Designing a nanobody against GroEL

The nanobody covers a mostly helical surface of its target, where hydrophobic side chains lie among acidic residues, lysines and glutamines. The target is the molecular chaperone GroEL from an unclassified Roseovarius, and the sequence may be just one domain of it.

Target sequence: MSNALNGFFDAWSETDPAGQLILIAKAVAKNARYADPRTDGVEGVEDIAAYVAQFAQMAPGATAEVIASETRDGVTRATVRFAMPGGMEQLGQYFAETDAAGLLTRIVGFKGTGGE

Starting nanobody: EVQLVESGGGLVQPGGSLRLSCAASGRTENLVFMAWFRQAPGQEREFVAGIRLRFNRKLYADSVRGRFTNSRDNSKNTLYLQMNSLRAEDTAVYYCAAFTLLDGDNPNELDVEVYWGQGTLVTVSS

In silico complex, binder last:
């Protein structure tokens, strides 16, 4: 679980769109679904990789790191730190599910930490 | 299997232009991404420009944005790179790459396969 989720967010730190595609393909199931506040939902390896590439172009040099996670009954809650080159940081809360092989099947992100 | 053949490299003065071509053949039905990479002597291969075939989304490295334009001829499976305002630091071997998504060993897994061309040399020299 944590390896796939960490690998998923490594793609968000990658500047090379080919590297993003490779990292996403390793982390998610073929029909995985991703959602966050800026998208109604993206399905599949190709479209998720394209969404990540769009983020990288809008926020060049940004990185993403899972700084805390816990898993219960097959659902992982993770805190992700997004860092911008200018020193600004933002936190997000992500909820993720995996299949039996450990590939991510659903990832839903929220801005902030949920009322902290 | 995908075969890629690059052409269009050569010697050009700073400020000049070149157009690179990459013809793809073989089993092209699973292609999802085509791109140009370059490698200067003593450097790692780096991404230059690419096109996601679904919706023809064009992507560029920061170092070439505004100077290079990539495009694709769907009827000929050919990727082009128009290189304008060339600089000495653009000197490199330019490679075409094609990326496919194929079923992996597990039912829900996709694997990326990457195919490379032979490269074409671009030299920018006064």
């Amino acid at each position: 679980m944590s390896n796939a989720l960490n690998g998923f967010f490594d793609a968000w730190s990658e500047t090379d769109p080919a590297g993003q595609l490779i990292l996403i393909a390793k982390a998610v199931a073929k029909n995985a679904r991703y959602a966050d506040p800026r998208t109604d939902g993206v399905e599949g390896v190709e479209d998720i990789a394209a969404y990540v590439a769009q983020f990288a172009q809008m926020a060049p040099g940004a990185t993403a790191e899972v700084i805390a996670s816990e898993t219960r009954d097959g659902v992982t809650r993770a805190t992700v730190r997004f860092a911008m080159p200018g020193g600004m940081e933002q936190l997000g809360q992500y909820f993720a599910e995996t299949d039996a092989a450990g590939l991510l099947t659903r990832i839903v992100g929220f801005k902030g930490t949920g009322g902290e | 299997e995908v075969q890629l053949v690059e052409s269009g490299g050569g010697l050009v003065q700073p400020g000049g232009s070149l157009r690179l071509s990459c013809a793809a053949s073989g089993r092209t039905e699973n292609l999802v991404f085509m791109a140009w990479f370059r490698q200067a002597p003593g450097q790692e291969r780096e991404f230059v420009a690419g096109i996601r075939l679904r919706f023809n989304r064009k992507l560029y490295a920061d170092s070439v944005r505004g100077r290079f334009t990539n495009s694709r001829d769907n009827s000929k499976n050919t990727l082009y790179l128009q290189m304008n305002s060339l600089r000495a630091e653009d000197t490199a071997v330019y490679y075409c790459a094609a990326f496919t998504l194929l079923d992996g060993d597990n039912p829900n897994e996709l694997d990326v396969e990457v195919y490379w061309g032979q490269g074409t040399l671009v030299t920018v020299s006064s």

Every structure and binding outcome here is computed, and none is measured. Numbering runs sequentially along each chain, not by an antibody scheme. All substitutions are in the binder, whose variable loops are CDR1, CDR2 and CDR3. Each design is built from and compared with the best design so far, and only improvements are carried forward.

How does Leu101→Tyr in CDR3 affect binding?

Prediction: Very unfavourably. Leu101 rests against target Val45 and Glu46, whereas the tyrosine variant cannot be placed on the target with confidence. The larger ring may not fit, and leucine stays.

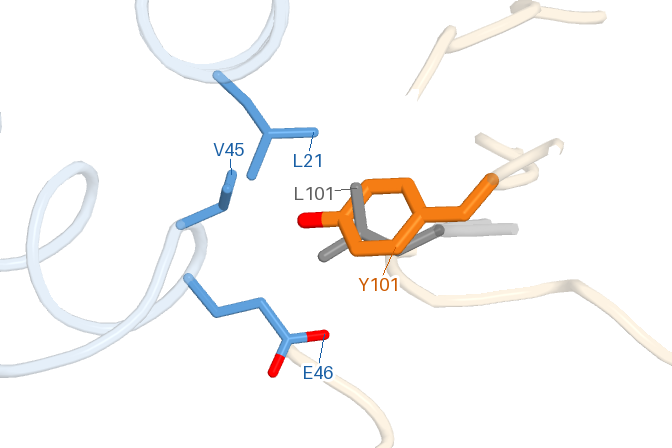
Leu101→Tyr, with the old side chain gray, the new one orange, and target Leu21, Val45 and Glu46 blue. Each close-up shows one of several predicted models, with close polar atoms joined by dashes; the discussion ignores those that don't recur across predictions.

Would Glu109→His in CDR3 give a better binder?

Prediction: Yes, a better binder. Histidine keeps glutamate's contact with target Leu103 and adds a hydrogen bond to the backbone of target Ala25, although binder Val112 loses target Leu21. Removing a negative charge beside a leucine may matter as much as the new bond. His109 is carried forward.

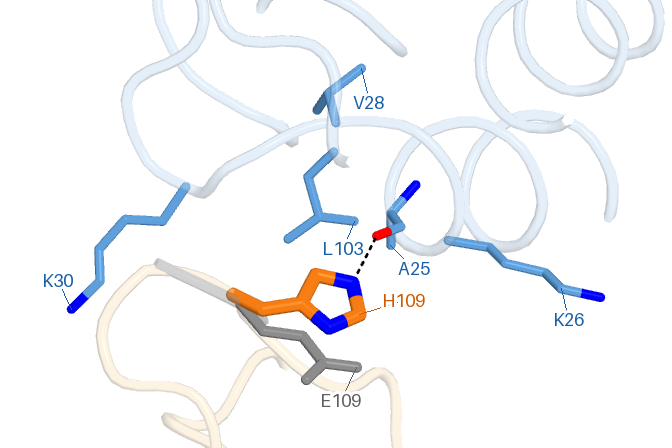
Glu109→His beside target Ala25, Lys26 and Leu103.

Suppose Val32→Tyr/His109→Met is swapped in. Is that an upgrade?

Prediction: No, a large downgrade. In CDR1, Tyr32 touches target Glu46 as valine does. Met109 lies against target Lys26 and Leu103 but lacks the bond to Ala25. Binder Val112 regains target Leu21, while binder Phe47 loses target Asp16. Neither substitution can be blamed alone, and both are dropped.

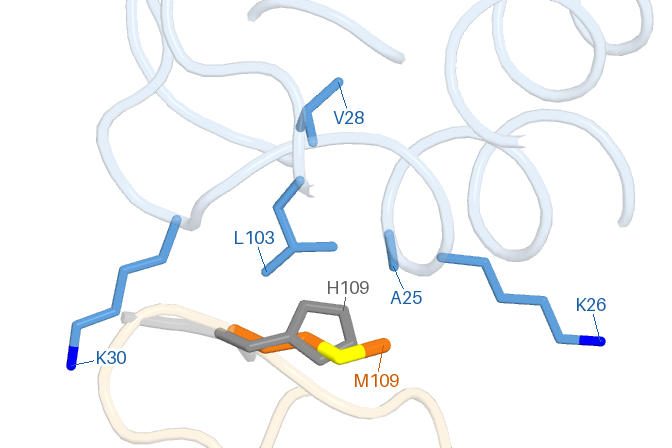
His109→Met beside target Ala25, Lys26 and Leu103.

Could Leu110→Tyr in CDR3 boost affinity?

Prediction: No, binding likely stays level. Either side chain contacts target Lys30 and Val45, which suggests room for a ring. Binder His109 gains packing and a backbone hydrogen bond with target Lys26, while binder Val112 loses target Ile22. Leu110 stays.

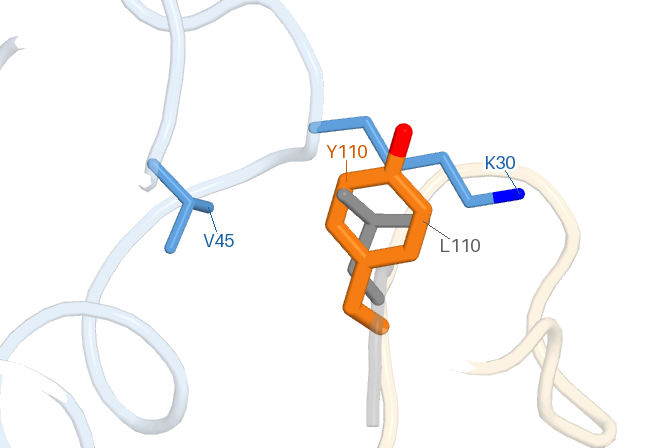
Leu110→Tyr beside target Lys30 and Val45.

What does Phe33→Tyr/Val112→Thr do to binding?

Prediction: Binding suffers. In CDR1, Tyr33 still covers target Pro17 and Ala18. In CDR3, Val112 sits against target Ile22, but threonine only grazes Ile22 and Ala25. Both substitutions bring a hydroxyl to a nonpolar surface, so either could be responsible. Neither is kept.

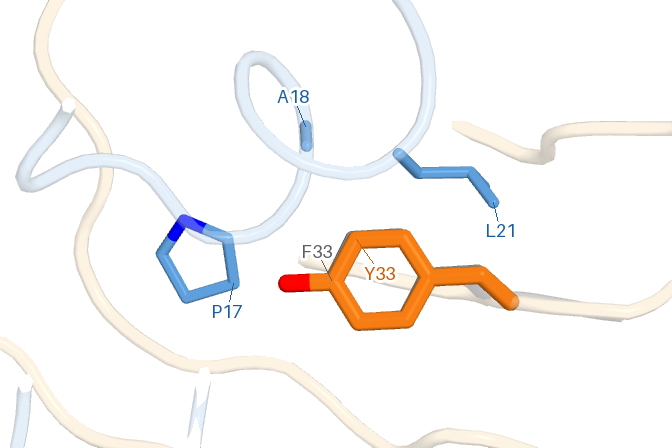
Phe33→Tyr beside target Pro17, Ala18 and Leu21.

Would ordering Leu101→Lys/Leu110→Asp yield a better binder?

Prediction: No, a far worse one. Both CDR3 leucines contact target Val45, and Leu110 also meets target Lys30. The charged variant has no reliable bound arrangement. Burying charges against valine is plausibly costly, though their separate effects are unknown. Both leucines stay.

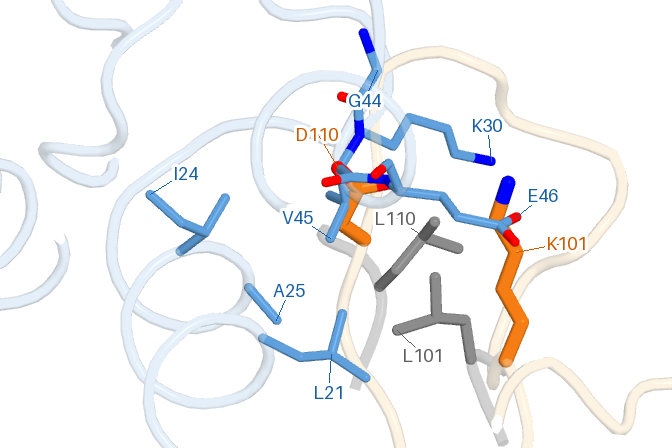
Leu101→Lys/Leu110→Asp laid onto the earlier design's pose, near target Lys30, Val45 and Glu46.

Is swapping in Leu59→Ile/Phe99→Arg an upgrade?

Prediction: No, a steep downgrade. In CDR2, either residue at position 59 touches target Pro17. In CDR3, Phe99 covers target Ala18 and Leu21, while arginine reaches only Leu21. A charge replacing a ring on this hydrophobic patch is a plausible cause, but the pairing leaves that unproven. Both are dropped.

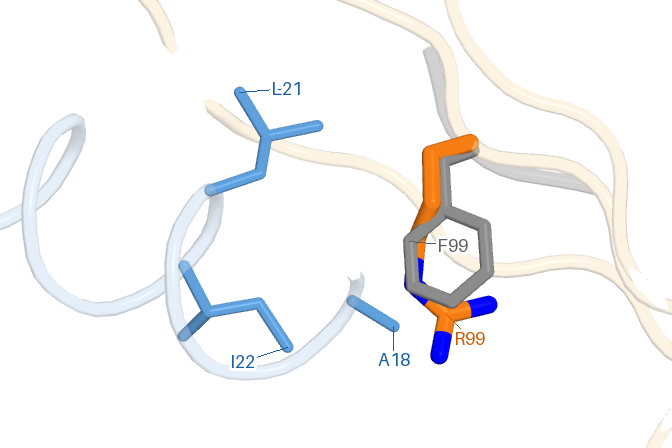
Phe99→Arg beside target Ala18, Leu21 and Ile22.

Could Arg57→Val/Asp103→Glu strengthen binding?

Prediction: Yes, it likely does. In CDR2, Arg57 only brushes target Gln54, and valine has no lasting contact in this design. In CDR3, Glu103 preserves aspartate's salt bridge to target Lys30. A longer reach to the lysine or the removal of a little-used arginine might help, but the contacts do not settle it. Both are carried forward.

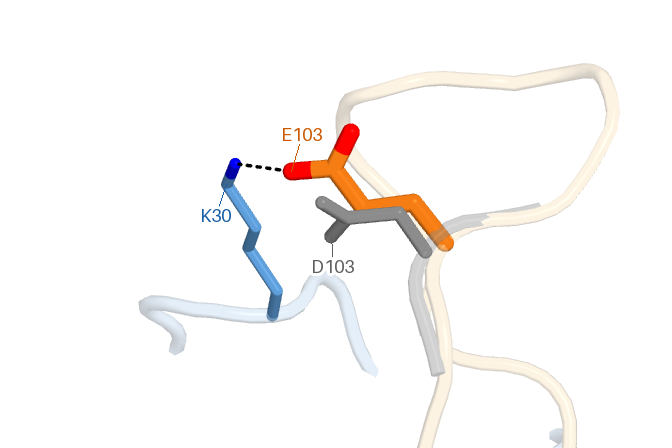
Asp103→Glu beside target Lys30.

What is the effect of Leu101→Ile/Asn108→Asp in CDR3?

Prediction: Unfavourable, with weaker binding. Leucine's packing against target Val45 gives way to glancing contacts with Leu21 and Val45. Asp108 keeps asparagine's main-chain hydrogen bond to target Lys30. Binder His109 trades its bond to target Ala25 for one to target Asp99, and touches Ala29. Isoleucine's branching may fit poorly, though the added charge could also contribute. Neither is kept.

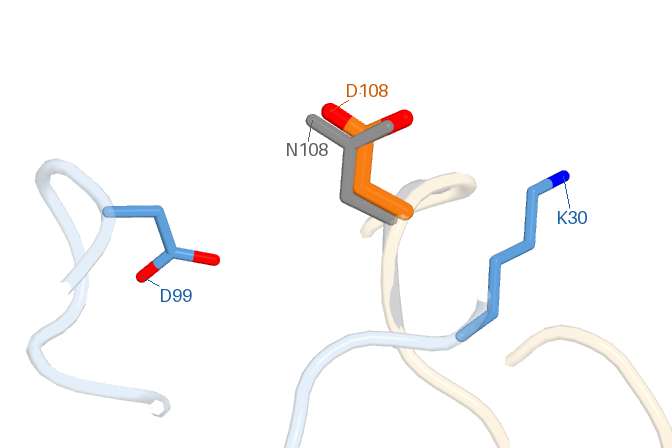
Asn108→Asp beside target Lys30 and Asp99.

Would Leu53→Ser in CDR2 make a better binder?

Prediction: No, a roughly equivalent one. Neither residue holds a consistent contact with the target, which probably explains why size and polarity matter little here. Leu53 stays.

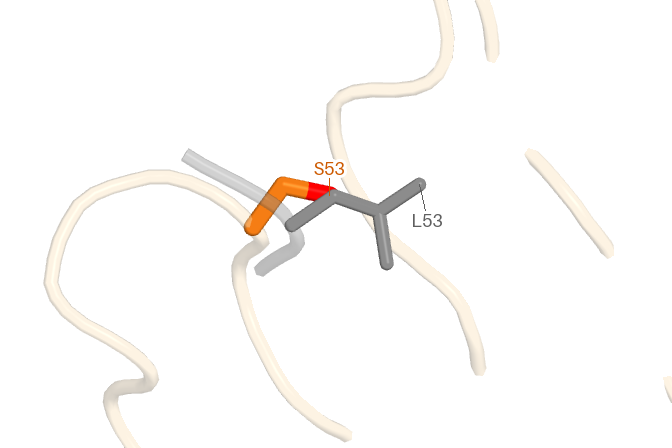
Leu53→Ser, with no target residue close enough to be drawn.

Suppose Leu101→Arg goes into CDR3. Is that an upgrade?

Prediction: No, a major downgrade. Arginine forms a salt bridge with target Glu46 but gives up leucine's contact with Val45, and binder Pro107 loses its backbone hydrogen bond to target Lys30. Binder Phe33 and Val112 gain target Leu21, and binder Arg54 settles against target Asp47. These gains apparently cannot replace a well-fitted hydrophobic side chain, and Leu101 stays.

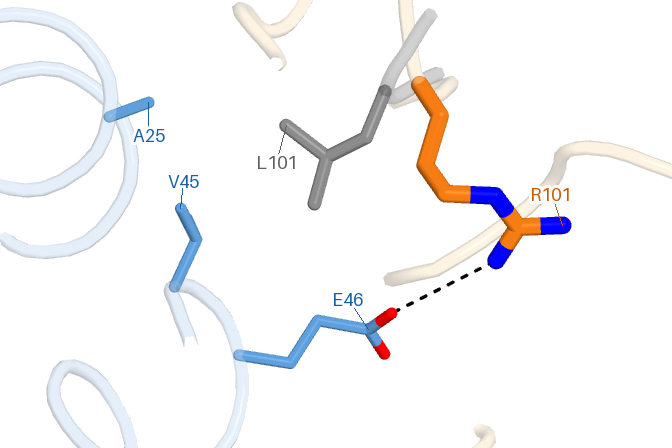
Leu101→Arg beside target Ala25, Val45 and Glu46.

Could Arg52→Phe in CDR2 raise affinity?

Prediction: Yes, it likely boosts binding. Arginine contacts only target Ala50, whereas the ring spans Pro17, Leu21, Ala49 and Ala50, a nonpolar patch that seems to suit it better. Binder Phe33 also reaches target Leu21, and the backbones of binder Leu53 and Arg54 form hydrogen bonds to target Glu46. Phe52 is carried forward.

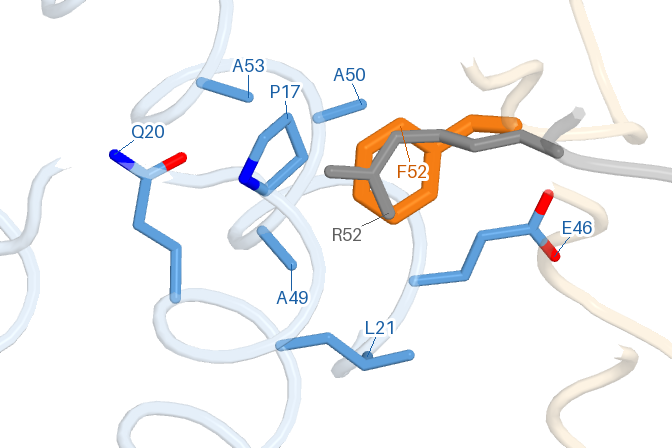
Arg52→Phe among target Pro17, Leu21, Ala49 and Ala50.

How does binding respond to His109→Leu in CDR3?

Prediction: It is essentially unaltered. Leucine loses the hydrogen bond to target Ala25 but lies against target Lys26 and Leu103. Binder Leu110 gains target Val45, while binder Pro107 loses its bond to target Lys30. Packing can apparently stand in for hydrogen bonding here. His109 stays.

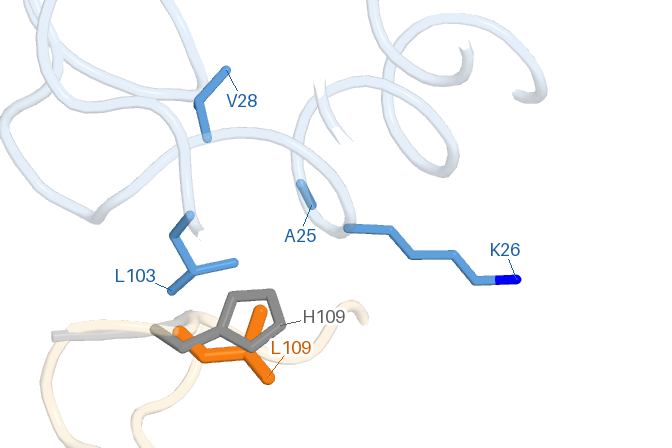
His109→Leu beside target Ala25, Lys26 and Leu103.

Would ordering Val32→Pro in CDR1 give a better binder?

Prediction: No, a worse binder. Proline touches target Glu46 just as valine does. Binder Leu101 gains that same contact, and binder Leu59 loses target Gln54. These shifts explain little, though proline may constrain the loop unfavourably. Val32 stays.

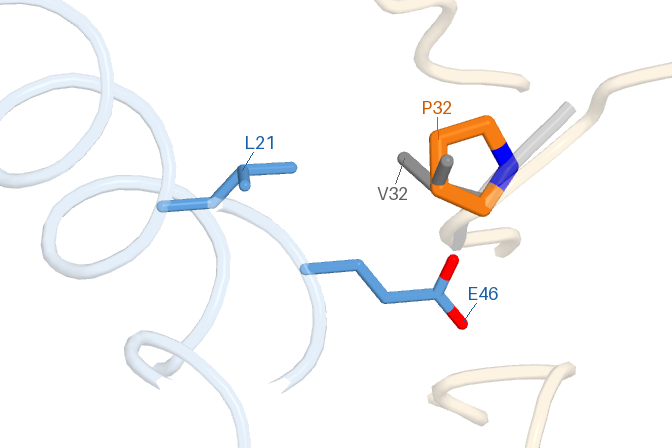
Val32→Pro beside target Leu21 and Glu46.

Would swapping Phe99→Thr/Asn108→Val into CDR3 be an upgrade?

Prediction: No, a downgrade. Threonine keeps target Leu21 but loses the ring's contact with Ala18. Val108 preserves the main-chain bond to target Lys30, and binder Leu110 gains target Val45. Reduced hydrophobic cover at position 99 may be the cost, but an effect of Val108 cannot be excluded. Both are dropped.

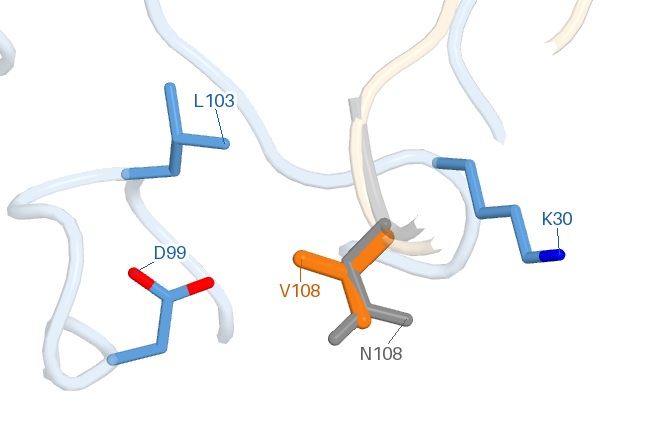
Asn108→Val beside target Lys30, Asp99 and Leu103.

The best design overall carries Arg52→Phe/Arg57→Val/Asp103→Glu/Glu109→His. It is predicted to bind far better than the starting nanobody, with a confidently modelled interface.

Final nanobody: EVQLVESGGGLVQPGGSLRLSCAASGRTENLVFMAWFRQAPGQEREFVAGIFLRFNVKLYADSVRGRFTNSRDNSKNTLYLQMNSLRAEDTAVYYCAAFTLLEGDNPNHLDVEVYWGQGTLVTVSS

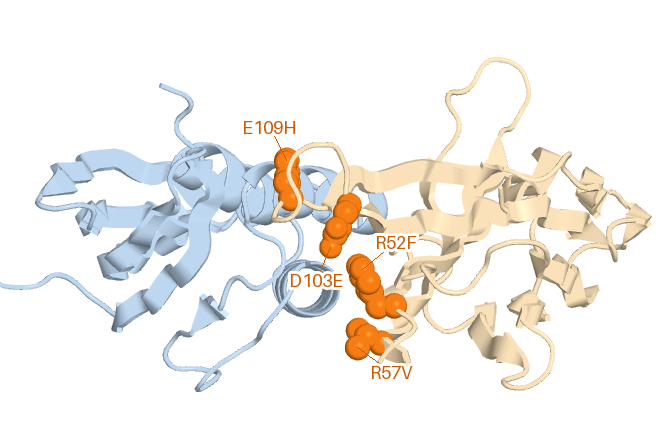
The whole final complex, with the target pale blue, the binder pale orange and the side chains that differ from the start as orange spheres.

For this target, the predictions favour a hydrophobic centre. Binder Phe33, Phe52 and Phe99 together cover target Pro17, Ala18 and Leu21, with the clearest evidence for a ring at position 52. Binder Leu101 fits against target Val45, and binder Val112 against target Ile22.

Around that centre, they favour an acid at binder position 103 for target Lys30, which the backbones of binder Pro107 and Asn108 also hold, and they retain binder Arg54 opposite target Glu46 and Asp47. Binder position 109 does well with histidine or leucine, position 110 accepts leucine or tyrosine, and position 53 accepts leucine or serine.

The predictions argue against tyrosine or arginine at binder position 101, even when a salt bridge results, and against proline at 32. Designs that remove the ring at 99, put a charge at 110 or add hydroxyls at 33 and 112 are also expected to bind less well, although that evidence comes only from paired substitutions.